# Designing a minibinder against a hemerythrin-like domain

The target is a hemerythrin-like domain-containing protein from unclassified Acidobacteriota. Its site is largely helical, mixing hydrophobic and charged side chains, and the binder has 63 residues.

Target sequence: MELESRSNSMKQDSTKSLLEEDHASLGGLIEELCAALDGSDVARSFALLDLVWARLAVHIRAEHLCLFPAILDAAKQLSSRRADAPQFDEAQSAISRLRRDHDFFMRELAGAVNTMREIKSSSDTRLVEERLLDVRQTISTIKACLEKHNKLEEEQIYRWPTVLLNLEQQAHLAECVRREIENMPPRFASPS

Starting binder: MVEKLRKLNEELKEKGASFNQIAEALRSLLEEYIKENENGDYEEIEEARDAVFELVFDLYAKQ

Folding the sequences together gives this model.
Amino acid sequence: MELESRSNSMKQDSTKSLLEEDHASLGGLIEELCAALDGSDVARSFALLDLVWARLAVHIRAEHLCLFPAILDAAKQLSSRRADAPQFDEAQSAISRLRRDHDFFMRELAGAVNTMREIKSSSDTRLVEERLLDVRQTISTIKACLEKHNKLEEEQIYRWPTVLLNLEQQAHLAECVRREIENMPPRFASPS
Amino acid sequence: MVEKLRKLNEELKEKGASFNQIAEALRSLLEEYIKENENGDYEEIEEARDAVFELVFDLYAKQ
């Protein structure tokens, strides 16, 4: 029967599960980054910061290119529909807030990367110590804000595809998201 | 606005501006646009935000 095949193949492909797994992976990388910064391990801190920035940017891009358009298009068309689905204005307002958060994260991370480049090129140990503390504070702020941001997504926005889209649309969205979260800059690409 | 952002990116790249210089210039232009259009069309504002994100991402990916 077709139900067995569907059940076995779909568990790993939902948009919600893909993006939540990516949230958990990012959280782990941020914890490693904090530990490296606390240990004043400049080289490891830079490598982890670069990876965190790339992973978060790719995650955000998947949302901007795949998730958010799918939600907004469906909410706009669903003018007379499911009681548990968001209205278009509600979806637009929530997504606008998420985009503002994304702007904040990406700007702060880019600044931290620039500071780490200055650290790497400096022999002034006092300056290095001050700049590492600046980066550490920036990462702490991002970590706290990102935890709240991710919770909102997981509890609300990531559920919307299941109430706005049919199963074929949900599968198409999940494939878009999967493709984009794997689309890392070449310097992070795994050999295939 | 999207076209203005793209044109600025190309101009600064041709002038040899650094990644951070270009990213900050694009963000500043976006911030000015948003401030001038506080009661404007949210879809146009979000389109501009997406354009800046994509431009900065492309710059970063080439580092």

All structures and effects on binding here are computed by a prediction model, not measured. Each variant is built on and compared with the template, the best design so far. Residues belong to the binder unless marked as the target's.

## F53Y and E54D

Problem: Is predicted binding worse after F53Y and E54D?

Solution: Yes, far worse, and no reliable pose emerges. In the template's third helix, F53 rests against target A57, I60, R61 and M106, while E54 forms a salt bridge with target R61. An added hydroxyl or a shortened acid could disturb this patch, but neither is tested alone here.

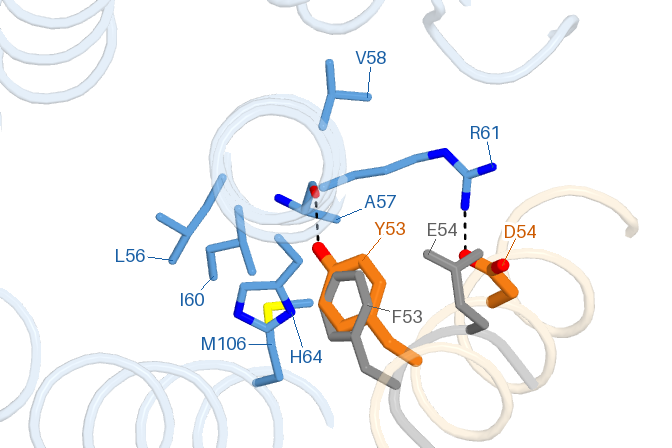
F53Y and E54D near target I60, R61 and M106, with old side chains gray, new ones orange and target residues blue. Only one of the repeated predictions is pictured each time, with dashes for its possible hydrogen bonds; the text goes by what most predictions agree on, which may be fewer bonds.

## R27F and Y60W

Problem: Are R27F and Y60W worth making?

Solution: Probably, as a gain in binding is predicted. In the second helix, R27 lies against target R107, whereas F27 also covers target D103 and M106. In the third, W60 keeps tyrosine's packing on target W53, A54 and R187 and adds target F188. Broader hydrophobic contact may explain the shared gain. This variant becomes the template.

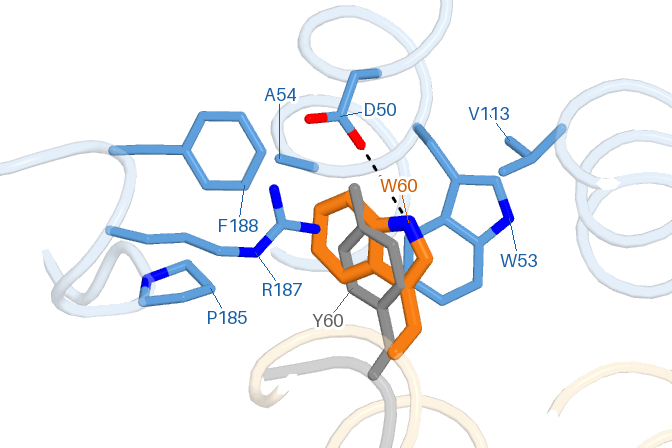
Y60W among target D50, W53, R187 and F188.

## N20Y and E24G

Problem: Does the variant with N20Y and E24G improve on the template's predicted binding?

Solution: Yes, greatly. In the second helix, N20 rests on target N114, whereas Y20 reaches target W53, A110 and V113 and hydrogen-bonds to target D50. G24 gives up a salt bridge with target R107, and the pose shifts. The ring may fill a hydrophobic patch while glycine makes room. Both mutations are carried forward.

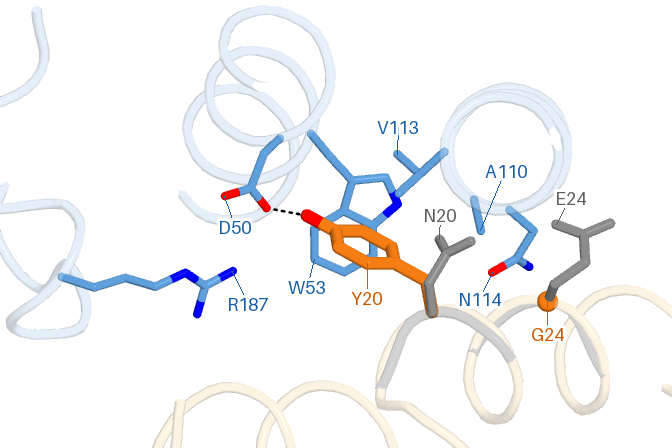
N20Y and E24G near target D50, W53 and V113, with the old binder overlaid on the new pose.

## F53Y

Problem: Is the binder expected to bind worse after F53Y alone?

Solution: No, better. Y53 keeps phenylalanine's contacts with target I60 and H64 and trades those with target H102 and M106 for hydrogen bonds to target D103. The hydroxyl appears well matched, so the earlier setback may reflect E54D or the earlier pose. F53Y joins the template.

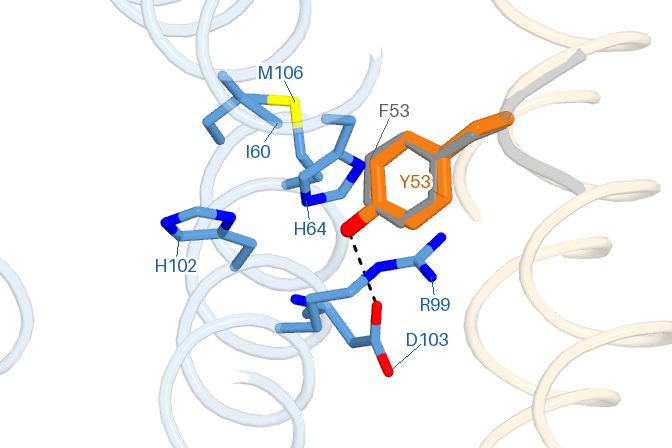
F53Y beside target I60, H64 and D103.

## R49E

Problem: Is R49E worthwhile?

Solution: Probably not, since binding is predicted to fall. In the third helix, R49 pairs with target D103 despite the nearby positive charges of target R99 and R100. Glutamate pairs with those arginines instead but faces the aspartate, while E31 and E46 lose salt bridges to them. The original pairing seems more valuable.

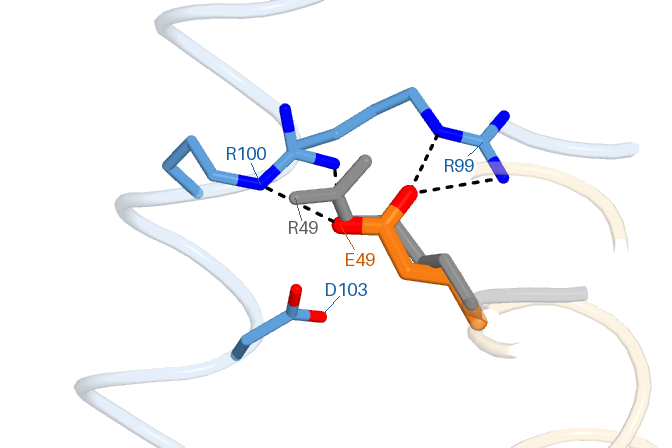
R49E among target R99, R100 and D103.

## L30F and Y53L

Problem: Do L30F and Y53L improve predicted binding?

Solution: No, it declines sharply, without a dependable pose. Leucine cannot supply Y53's hydrogen bonds to target D103. Phenylalanine might also crowd the second helix, where L30 only grazes that aspartate.

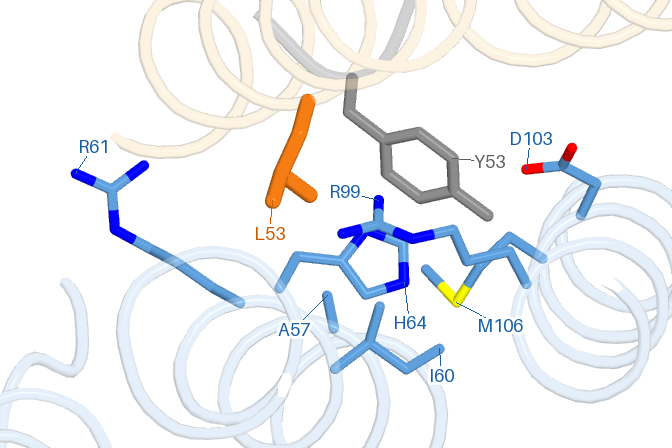
Y53L near target I60, H64 and D103.

## Y20M and Q21L

Problem: Is modelled binding weaker after Y20M and Q21L?

Solution: Yes. Methionine preserves the packing on target W53, A110 and V113 but cannot replace tyrosine's hydrogen bond to target D50. Position 21 also loses a backbone hydrogen bond to target N114. Either loss could contribute.

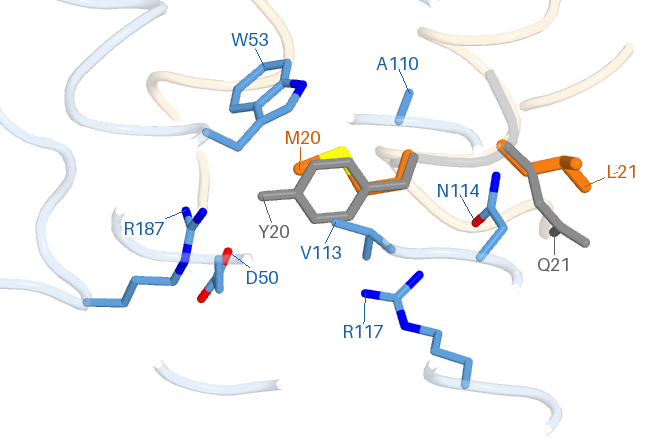
Y20M and Q21L near target D50, W53 and N114.

## F57M and W60Y

Problem: Would F57M and W60Y pay off?

Solution: Probably not, as a large loss is predicted. M57 keeps phenylalanine's contact with target A57 but loses target R61. Y60 hydrogen-bonds to target D50 yet leaves target A54, A57, V58 and P185, which tryptophan covers. The larger aromatics seem to fill this surface better.

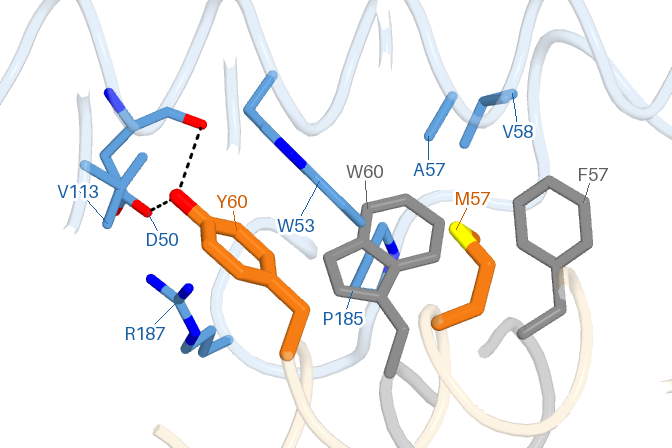
W60Y and F57M near target W53, A57, V58 and P185.

## E31D and R49Y

Problem: Is the variant with E31D and R49Y predicted to bind better?

Solution: No, much worse. In the second helix, E31 bridges to target R100 and R107, but the shorter D31 keeps only the latter. Y49 replaces the salt bridge to target D103 with a hydrogen bond. Distant hydrogen bonds to target N114 and R117 also vanish, suggesting a wider disturbance.

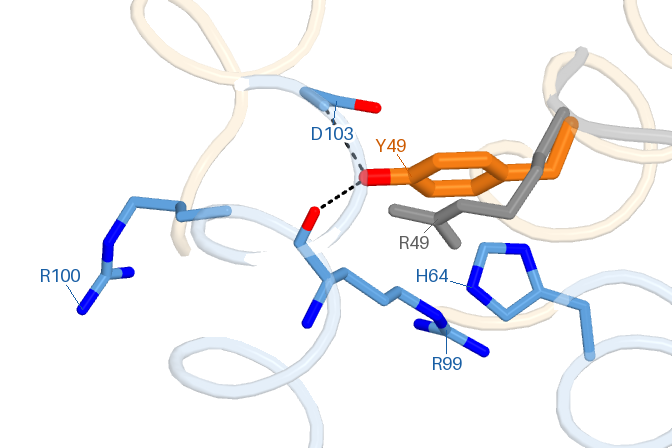
R49Y near target H64, R99 and D103, with the old binder overlaid on the new pose.

## Q21K and E31Q

Problem: Do Q21K and E31Q weaken predicted binding?

Solution: No, it stays about the same. K21 rests on target N114 without the earlier backbone hydrogen bond. Q31 exchanges both salt bridges for a hydrogen bond to target R107, so charge here appears dispensable.

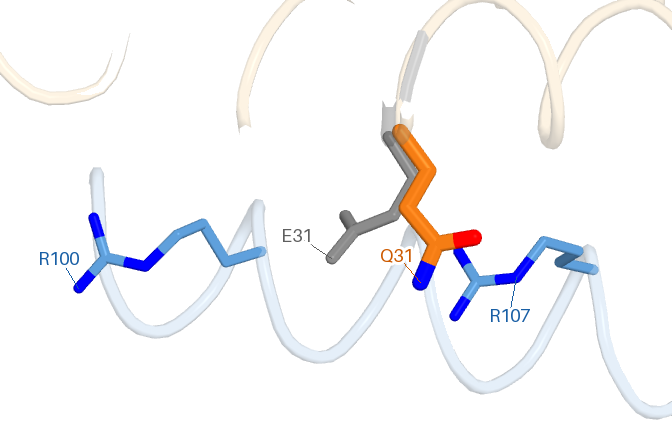
E31Q beside target R100 and R107.

## E31D

Problem: Is E31D worth making alone?

Solution: Not for binding, where no real change is expected. Aspartate loses the bridge to target R100 but holds target R107. This points to R49Y as the likelier culprit in their earlier pairing.

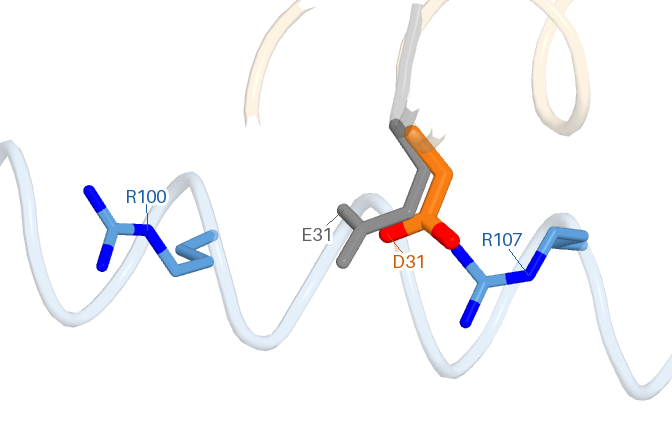
E31D beside target R100 and R107.

## F27M

Problem: Does F27M improve modelled binding?

Solution: No, it falls steeply. Methionine touches the same target residues, D103, M106 and R107, so its partners alone do not explain the drop. A flat, rigid ring may seat the helix better, as contacts with target R100, A110 and N114 are lost elsewhere.

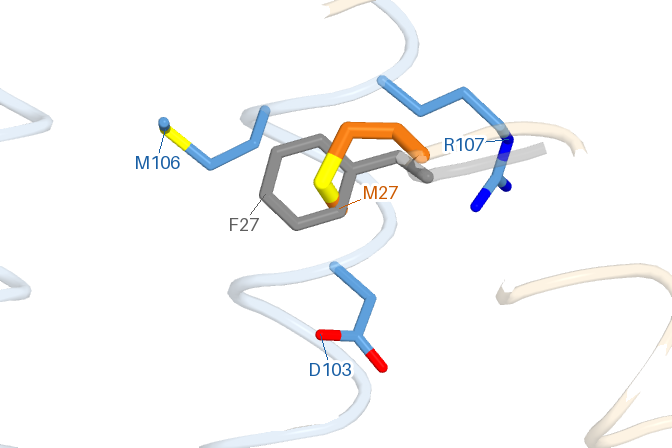
F27M against target D103, M106 and R107.

## S18R and E31Q

Problem: Is predicted binding worse after S18R and E31Q?

Solution: No, it is on a par. In a loop, S18 hydrogen-bonds to target R117, whereas R18 lies against it despite their like charges. Q31 again hydrogen-bonds to target R107. Both positions seem tolerant.

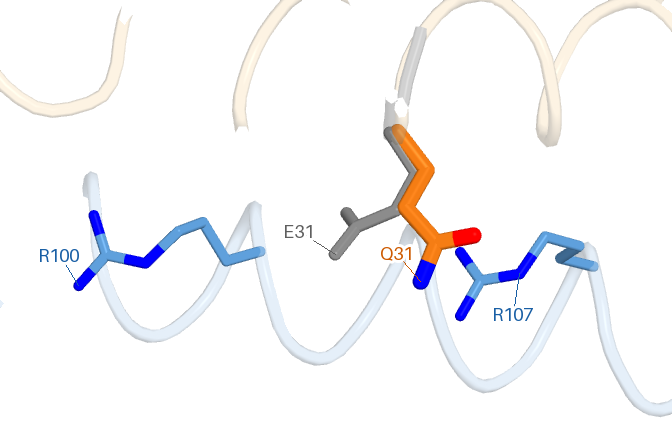
E31Q near target R100 and R107.

## Q21E and A61E

Problem: Are Q21E and A61E worthwhile?

Solution: Not for binding, which is predicted to hold about level. E21 loses the backbone hydrogen bond to target N114. Late in the third helix, A61 only brushes target P185 and P186, while E61 pairs with target R61. The effects may be small or may cancel.

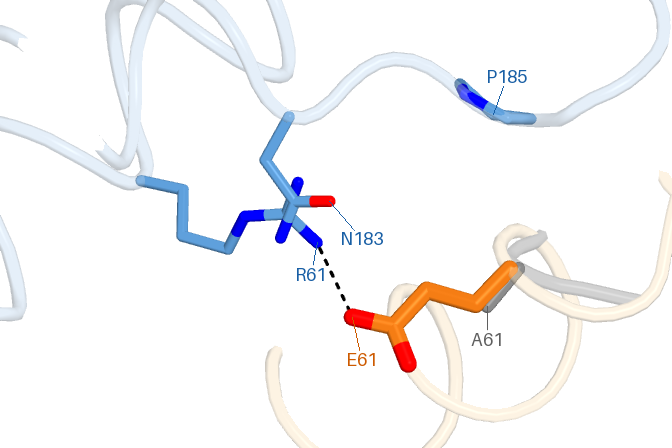
A61E near target R61 and P185.

## R49G and D50P

Problem: Do R49G and D50P improve predicted binding?

Solution: No, it is far worse, with no trustworthy pose. The mutations remove salt bridges from R49 to target D103 and from D50 to target R99. Glycine followed by proline is also likely to disrupt the helix.

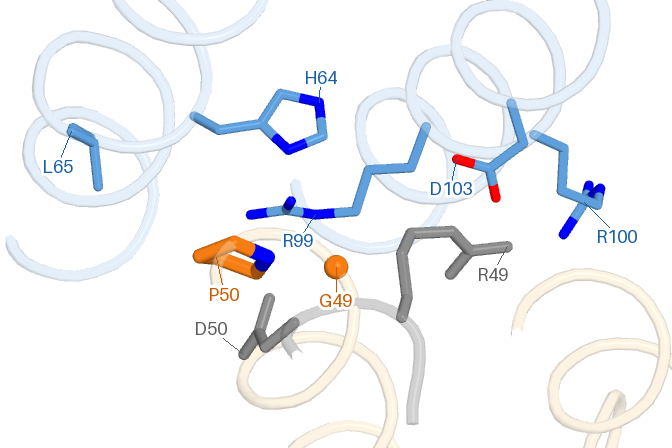
R49G and D50P near target R99, R100 and D103.

## L30D and I34D

Problem: Is binding expected to suffer after L30D and I34D?

Solution: Yes, severely. D34 adds a salt bridge where isoleucine simply rests on target R100, but D30 brings negative charge close to target D103, and F27 loses contact there. Repulsion, or losing two hydrophobic side chains from the second helix, may outweigh the new bridge.

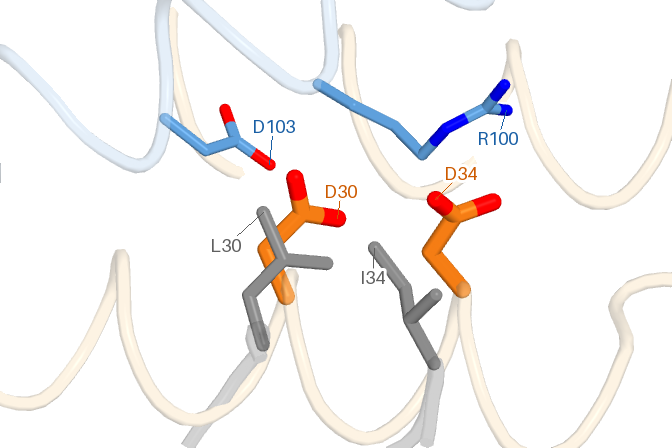
I34D and L30D near target R100 and D103.

## F27M and E31M

Problem: Would F27M and E31M pay off?

Solution: Probably not, given a large predicted loss. M31 trades its salt bridges for packing on target D103, F104 and R107. M27 keeps phenylalanine's partners, but F27M alone is already costly and could account for the result.

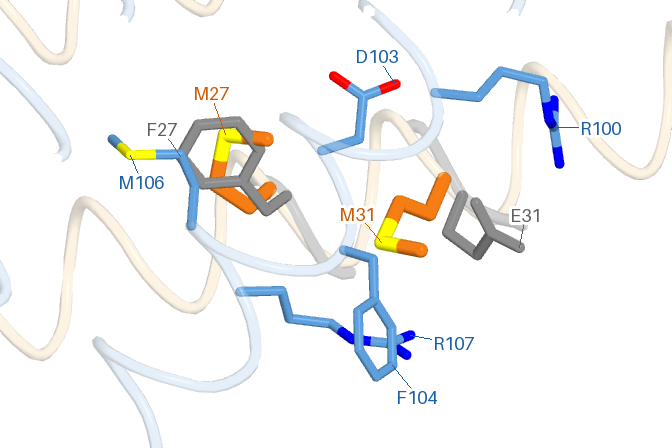
F27M and E31M near target D103, F104, M106 and R107.

## R49D and Q63K

Problem: Does the variant with R49D and Q63K have better predicted binding?

Solution: No, it declines. Like glutamate, D49 pairs with target R99 and R100 but sits beside the like-charged target D103. Terminal Q63 only skims target R187, and K63 makes no lasting contact, so the charge reversal is the likelier cause.

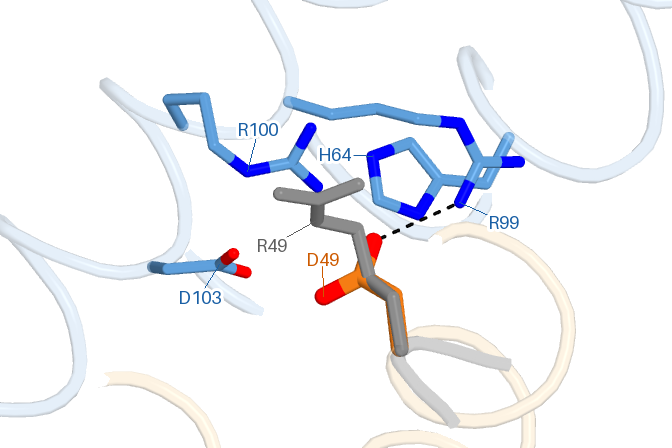
R49D among target R99, R100 and D103.

## What the target wants

The best design carries N20Y, E24G, R27F, F53Y and Y60W, and is predicted to bind far better than the start, with a confidently modelled interface.

Final binder: MVEKLRKLNEELKEKGASFYQIAGALFSLLEEYIKENENGDYEEIEEARDAVYELVFDLWAKQ

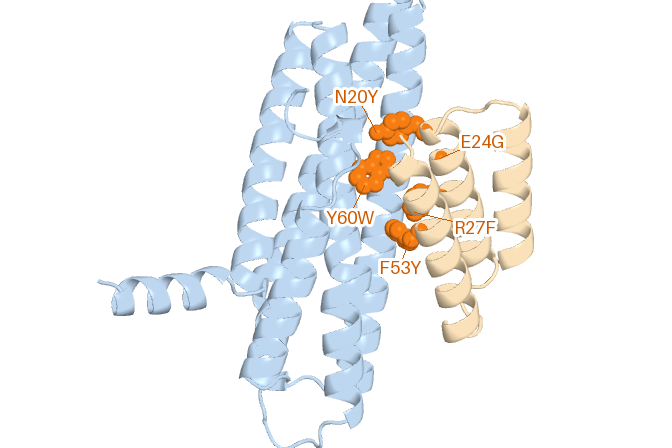
The final complex, with the target pale blue, the binder pale orange and side chains that differ from the start as orange spheres.

The predictions favor aromatic side chains along both contacting helices. Y20 covers target W53, A110 and V113 while hydrogen-bonding to target D50, in a pose that arrives together with G24. F27 lies on target M106 and R107, and F57 and W60 cover the patch around target A57. Target D103 is best served by a hydroxyl from Y53 and a positive charge from R49. Positions 18, 21, 31 and 61 tolerate the polar substitutions tried.

The predictions argue against methionine at 27 and acids at 49. On evidence from paired mutations, they also discourage smaller side chains at 20, 53, 57 and 60, acids at 30 and 34, and glycine and proline within the third helix. New salt bridges alone are no assurance of better predicted binding.